Mutating a nanobody against a YlxR domain-containing protein

Target, a YlxR domain-containing protein from Mycobacteriales: MIQRKPSAMAHGRPDIPCGPVRTCVGCRKRELAVELLRVVAESTGNGNYAVIVDTARGLPGRGAWLHPVPQCVQQAIRRRAFTRALRITGSPDISAVVEHIGGLDVPGPPSNRTGSKEHEHTVKSR

Starting nanobody, numbered sequentially along the chain: QVQLVESGGGLVQVGGSLRLSCVVSGSTSDILLMGWYRQAPGKRREMVADILFDGTTKYAGSVKGRFTISRDNAKKTSYLQMNNVKPEDTGVYYCRLISDFSYWGQGTQVTVSS

Predicted starting complex, target first:
Amino acid sequence: MIQRKPSAMAHGRPDIPCGPVRTCVGCRKRELAVELLRVVAESTGNGNYAVIVDTARGLPGRGAWLHPVPQCVQQAIRRRAFTRALRITGSPDISAVVEHIGGLDVPGPPSNRTGSKEHEHTVKSR
Amino acid sequence: QVQLVESGGGLVQVGGSLRLSCVVSGSTSDILLMGWYRQAPGKRREMVADILFDGTTKYAGSVKGRFTISRDNAKKTSYLQMNNVKPEDTGVYYCRLISDFSYWGQGTQVTVSS
Repeated sequence: MIQRKPSAMAHGRPDIPCGPVRTCVGCRKRELAVELLRVVAESTGNGNYAVIVDTARGLPGRGAWLHPVPQCVQQAIRRRAFTRALRITGSPDISAVVEHIGGLDVPGPPSNRTGSKEHEHTVKSR
Repeated sequence: QVQLVESGGGLVQVGGSLRLSCVVSGSTSDILLMGWYRQAPGKRREMVADILFDGTTKYAGSVKGRFTISRDNAKKTSYLQMNNVKPEDTGVYYCRLISDFSYWGQGTQVTVSS
């Protein structure tokens, strides 16, 4: 027996997504906050800033939100959206955001497999 | 399919210079970062230099002032200019890129002879 959900769900307008909603500063689309990366500004002295990743969402201060994908990072940089959303000036260091996107491939003992390494090709390292 | 091809490695005398190149081939349009890492025998792979798509650079302290990273976005190429090389610069140098994923090259050997 196929359980059909009634079309009555079309009556719930406007739909309120479950949980907080934020706007991605890259693509400008609204998204559940759980799907977005929160970042904050950190002063590095002399009027300079870094954009740091707030994984636990506990860092104080104004936050900006974005999809953790390269396209949204590039759009945010091109539009100076980090500067605008975080209420800072200049060209902030966004390297921490980029490393987070790449999954931070921390170097360890290399491995030898197609496209990636997790251990040495040779066994000399053991 | 993305491939990274390093070139320019080899033997160089202490105090000399060498230029490494990394060409990206295949379909990737959103390269956020190109970088260079190195690994000496028996050591962990370490970051040497990174360059973002907007030209922003970052260097390991051990190479700052001696090495320069650059990129040509049109050619999808990054360069590592190594000046005033030291024996501790010996190792296998790996090109890295970040786009939709992190990608690595196969490495090119740099050997600094005294």

Nothing was measured in the laboratory: all structures and effects on binding are computed predictions.

(1) S99R lengthened the nanobody's CDR3 Ser99, which only grazed target Pro70 and Ile101. Under this mutation, interaction with the target was predicted to be strongly disfavoured relative to the starting design. The variant could not be placed on the target with confidence, so no contacts could explain the loss.

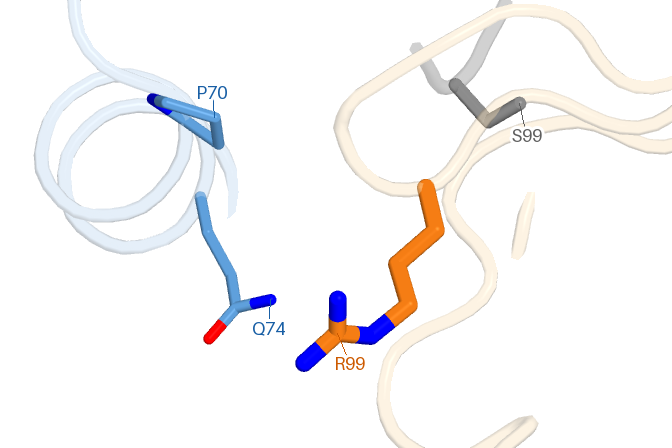
S99R near target Pro70 and Gln74, with the old side chain in gray, the new one in orange and target residues in blue. The close-ups each come from a single predicted structure, whose polar contacts are dashed; only those that persist from model to model count as bonds in the text.

(2) I98Y put an aromatic ring at CDR3 Ile98, which rested against target Val98, Glu99 and Gly102. The bottom line was poorer predicted binding, and the starting design remained the current lead. No reliable binding arrangement emerged; tyrosine may have been too bulky for the space isoleucine filled.

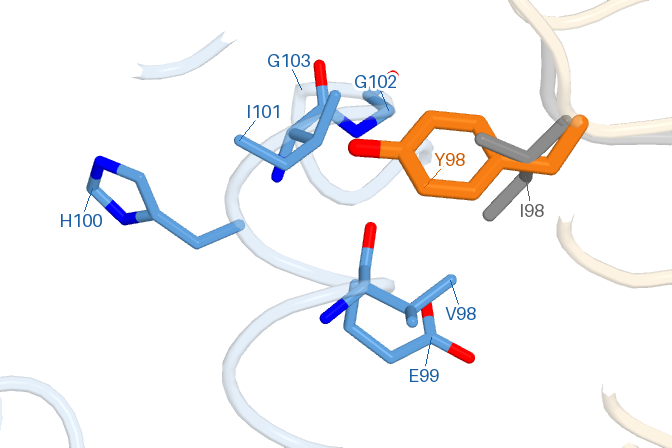
I98Y, laid onto the earlier design's pose, beside the target stretch from Val98 to Gly103.

(3) F101G removed the side chain of CDR3 Phe101, which had no lasting contact with the target. Judged against the current lead, it conferred improved predicted binding and was carried forward. Gly101 brushed target Ile101 and Gly102, the nanobody shifted, and its Ser102 lost a hydrogen bond to the target's Gly102 backbone. Shedding an idle ring, or gaining glycine's flexibility, may have let the loop settle better.

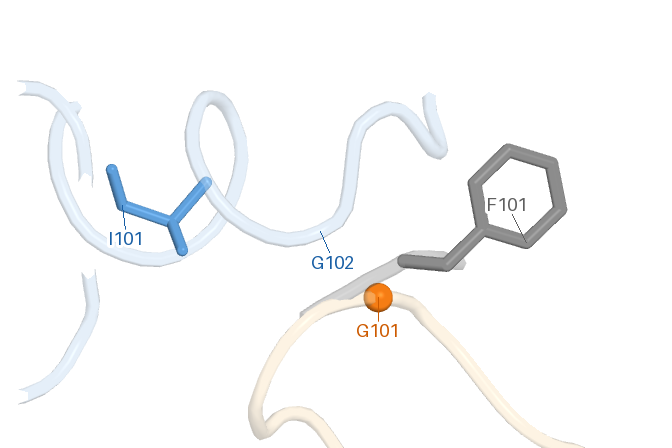
F101G beside target Ile101 and Gly102.

(4) S99R was tried on the design carrying Gly101, where Ser99 still lay at the edge of target Pro70 and Ile101. Versus the current lead, modelled binding was stronger, and the mutation was kept. Arg99 made the same faint contacts, but elsewhere nanobody Asp30 moved from target Gln74 to Pro70, and nanobody Leu52 lost its packing on target Val98. Hydrogen bonds formed from the nanobody's Ile31 backbone to target Gln74, and from its Ser102 to the target's Gly102 backbone. Only F101G distinguished this from trial 1, suggesting that arginine needed the roomier or more flexible loop.

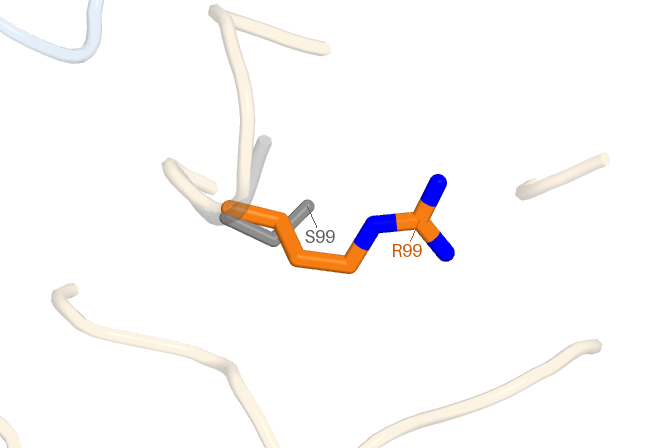
S99R, with the old nanobody laid onto the new pose and no target residue near enough to draw.

(5) D54T neutralized CDR2 Asp54, which lightly touched target Ile77. The predicted effect on binding was favourable, so it joined F101G and S99R in the current lead. Thr54 touched Ile77 just as lightly, but its neighbour Phe53 gained packing against target Val73 and Ile94. Removing a charge beside this hydrophobic patch probably helped the ring seat itself.

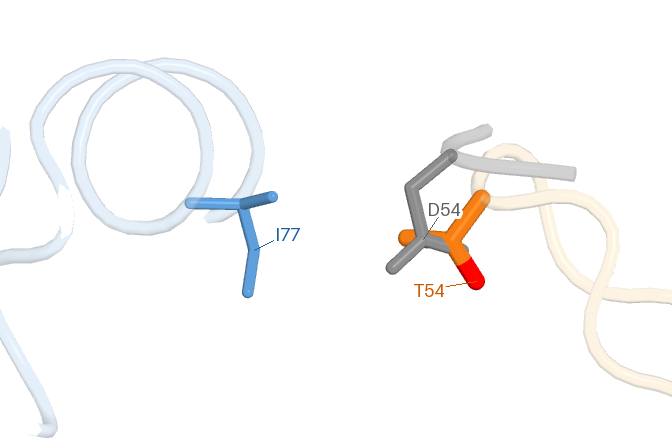
D54T beside target Ile77.

(6) I98V trimmed one carbon from nanobody Ile98, which now lay against target Val98, Glu99, Ile101 and Gly102. With this variant, the predicted interaction was essentially unaffected, and isoleucine stayed. Valine held all those contacts except Glu99, while nanobody Ser102 added packing on target Gly102. Like isoleucine, valine branches at the beta carbon, which likely preserved the fit.

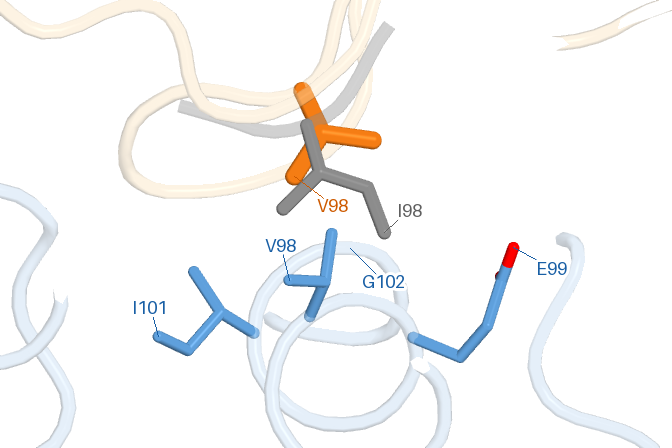
I98V among target Val98, Glu99, Ile101 and Gly102.

(7) K58R replaced CDR2 Lys58, which formed a salt bridge with target Asp93 and a hydrogen bond to Ser95. The upshot was little change in computed binding, so lysine remained. In a shifted pose, Arg58 bonded to and packed against target Ser95 and paired with Glu99, while nanobody Leu52 also reached Ser95. One salt bridge was apparently traded for another of similar worth.

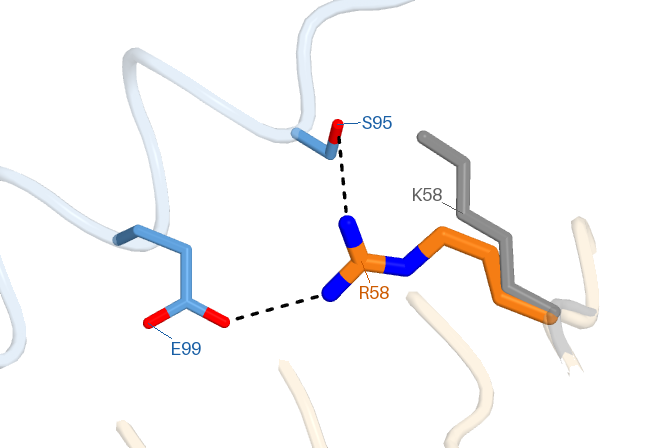
K58R with target Ser95 and Glu99, the old nanobody laid onto the new pose.

(8) S29R added a positive charge at CDR1 Ser29, which skimmed target Gln74. Compared with the current lead, it brought no clear change in predicted binding and was not kept. Arg29 found no stable partner, although nanobody Ser102 gained packing on target Gly102. The arginine probably faced solvent, where it would matter little.

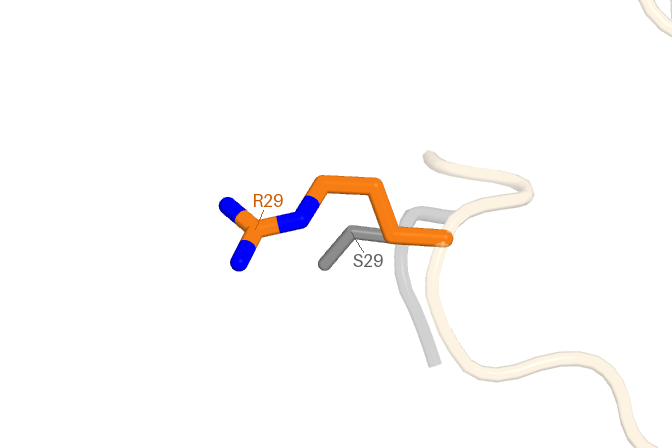
S29R, with no target residue close enough to draw.

(9) K58W put a large aromatic group in place of nanobody Lys58, the partner of target Asp93 and Ser95. Against the current lead, predicted binding was far weaker. Trp58 leaned on Ser95 without either polar bond, the pose moved, and nanobody Phe53 came away from target Val73 and Ile94. The bulky ring may have cost most by disturbing that hydrophobic packing.

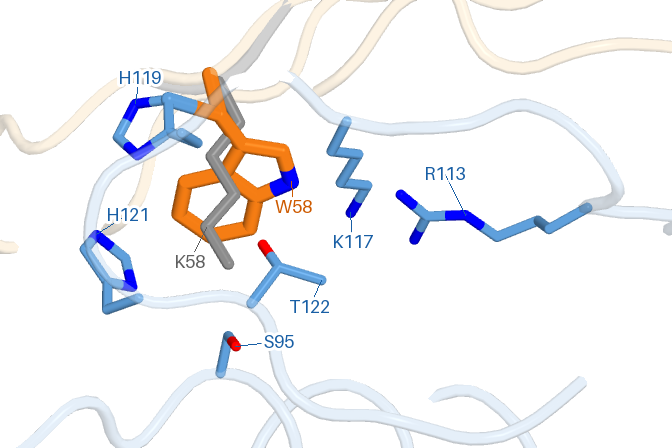
K58W with target Ser95, Arg113, Lys117, His119, His121 and Thr122, the old nanobody laid onto the new pose.

(10) R99N exchanged nanobody Arg99, in marginal contact with target Pro70 and Ile101, for a shorter, neutral residue. The computed effect on binding was unfavourable. Asn99 touched the same residues as faintly, but the nanobody shifted, and its Ser102 swapped a hydrogen bond to the target's Gly102 backbone for simple packing. Position 99 thus seemed to act indirectly, through the loop's placement.

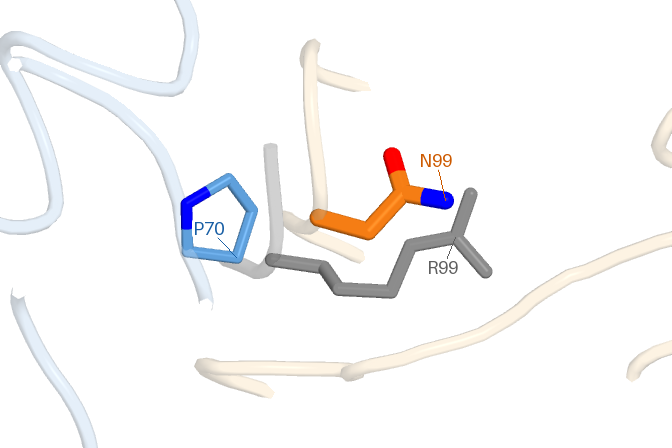
R99N near target Pro70.

(11) F53T removed the ring of CDR2 Phe53, which nestled against target Val73, Gln74, Ile77 and Ile94. Under this mutation, the modelled interaction was heavily disfavoured. Thr53 only grazed Gln74 and Ile77. In the shifted pose, nanobody Leu52 met target Ser95 and nanobody Thr54 pressed on target Ile77, without making up the loss. A small polar residue presumably could not cover this largely hydrophobic patch.

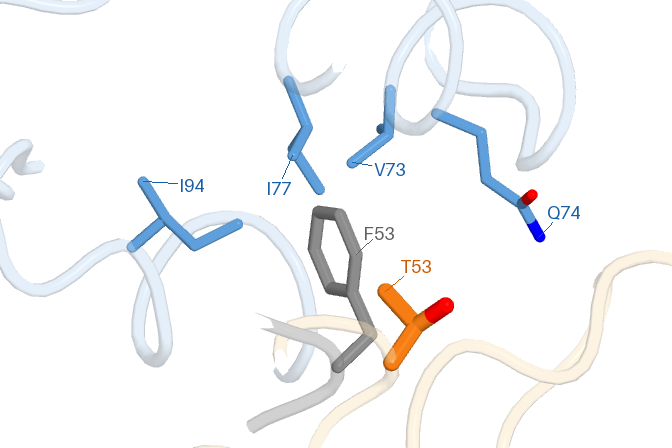
F53T against target Val73, Gln74, Ile77 and Ile94.

(12) K58S shortened nanobody Lys58, which reached target Asp93 and Ser95. On balance, predicted binding was about the same, and the current lead stood. Ser58 made no persistent contact, the pose shifted, and nanobody Ser102 gained packing on target Gly102. Lysine's bonds therefore appeared dispensable, as exposed polar contacts often are when water competes for them.

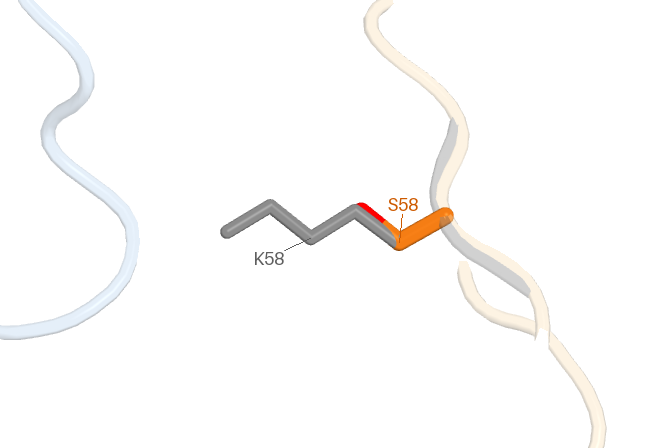
K58S, with the old nanobody laid onto the new pose and no target residue within drawing range.

(13) G101P constrained the CDR3 backbone at Gly101, which brushed target Ile101 and Gly102. Judged against the current lead, it diminished predicted binding. Pro101 had no settled contact, and the nanobody moved: its Asp30, Leu32 and Phe53 lost packing on target Pro70, Ile101 and Val73, respectively. In exchange, its Phe53 reached target Arg78 and its Arg96 hydrogen-bonded to the target's Gly102 backbone. Proline likely prevented a loop shape that glycine allowed.

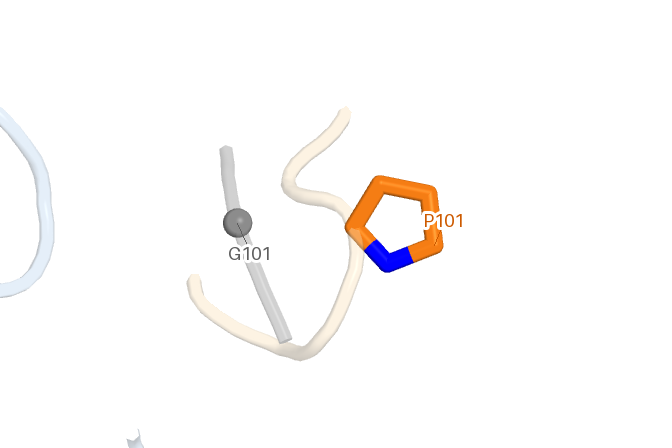
G101P, with the old nanobody laid onto the new pose and no target residue near enough to show.

(14) I98L moved the branch point of nanobody Ile98, which fitted against target Val98, Glu99, Ile101 and Gly102. Versus the current lead, computed binding was much weaker. Leu98 retained only Gly102, the pose shifted, and nanobody Ser102 lost its hydrogen bonds to that target residue. Since leucine and isoleucine are the same size, shape was the likely cause.

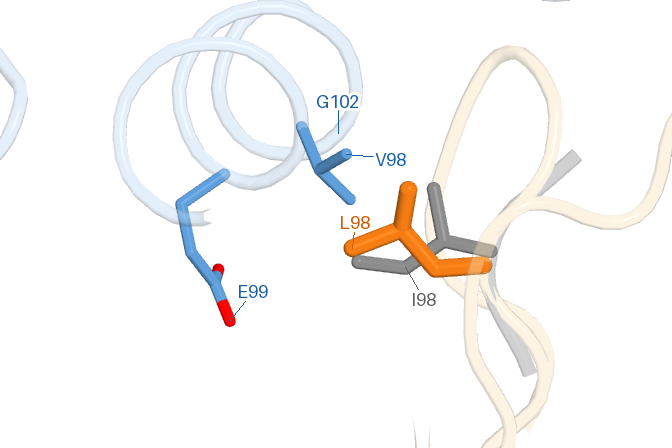
I98L with target Val98, Glu99 and Gly102, the old nanobody laid onto the new pose.

(15) I98Y was tried again, now replacing a nanobody isoleucine that touched target Ile101 as well as Val98, Glu99 and Gly102. The predicted effect on binding was highly unfavourable. The nanobody adopted a different pose, with Tyr98 against target Pro70, Ile101, Gly102 and Asp105 and hydrogen-bonded to the Ile101 backbone. These new contacts probably reflected a ring too large for the original site.

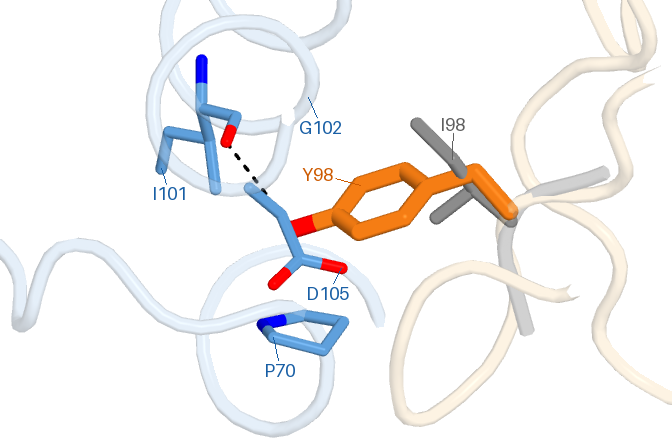
I98Y with target Pro70, Ile101, Gly102 and Asp105, the old nanobody laid onto the new pose.

(16) L52F enlarged CDR2 Leu52, which in the current lead rested on target Val98. With this variant, interaction was predicted to be strongly disfavoured. Phe52 spread across target Ser95, Val98 and Glu99, and the pose shifted. The added contacts did not explain the loss, though the ring may have wedged the nanobody out of its best position.

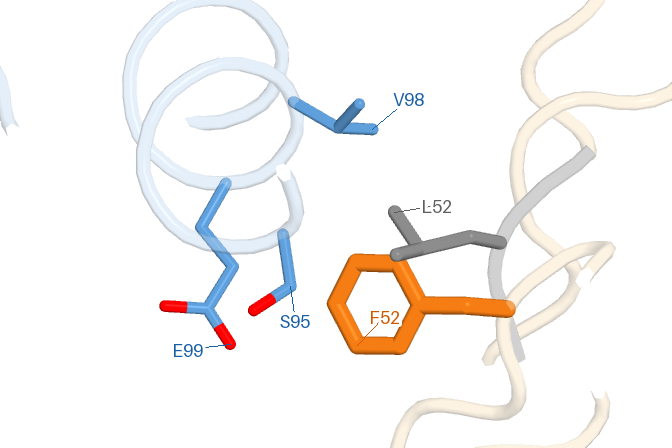
L52F against target Ser95, Val98 and Glu99.

The best design overall was D54T/S99R/F101G, with a confidently modelled interface and far better predicted binding than the start: QVQLVESGGGLVQVGGSLRLSCVVSGSTSDILLMGWYRQAPGKRREMVADILFTGTTKYAGSVKGRFTISRDNAKKTSYLQMNNVKPEDTGVYYCRLIRDGSYWGQGTQVTVSS

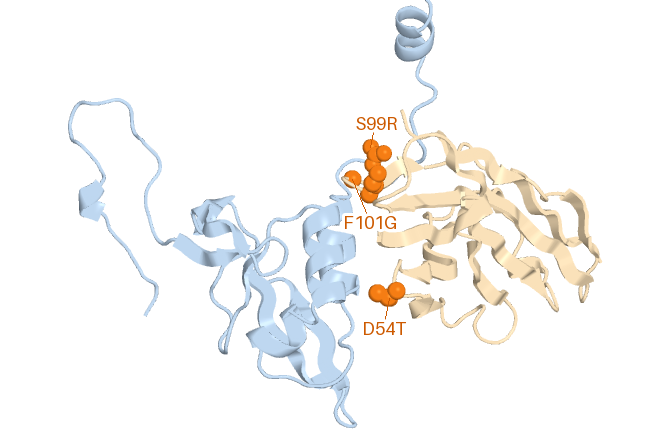
The whole final complex, with the target in pale blue, the nanobody in pale orange and the side chains changed by D54T/S99R/F101G as orange spheres.

For this target, the predictions favour closely fitted hydrophobic side chains on its helices. Nanobody position 53 suits an aromatic ring over target Val73, Gln74, Ile77 and Ile94, helped by neutral threonine at 54. Position 98 suits beta-branched isoleucine or valine against target Val98, Ile101 and Gly102, and position 52 prefers leucine to phenylalanine. The nanobody's Leu32 and Leu33 add packing and its Arg96 pairs with target Glu99, though none of these was varied.

In CDR3, the predictions favour glycine at 101 and, with it in place, arginine at 99, a combination in which nanobody Ser102 hydrogen-bonds to the target's Gly102 backbone. Positive charge at nanobody positions 29 and 58 appears optional. The changes to avoid are aromatic bulk at 52, 58 or 98, leucine at 98, a small polar residue at 53, asparagine at 99 and proline at 101.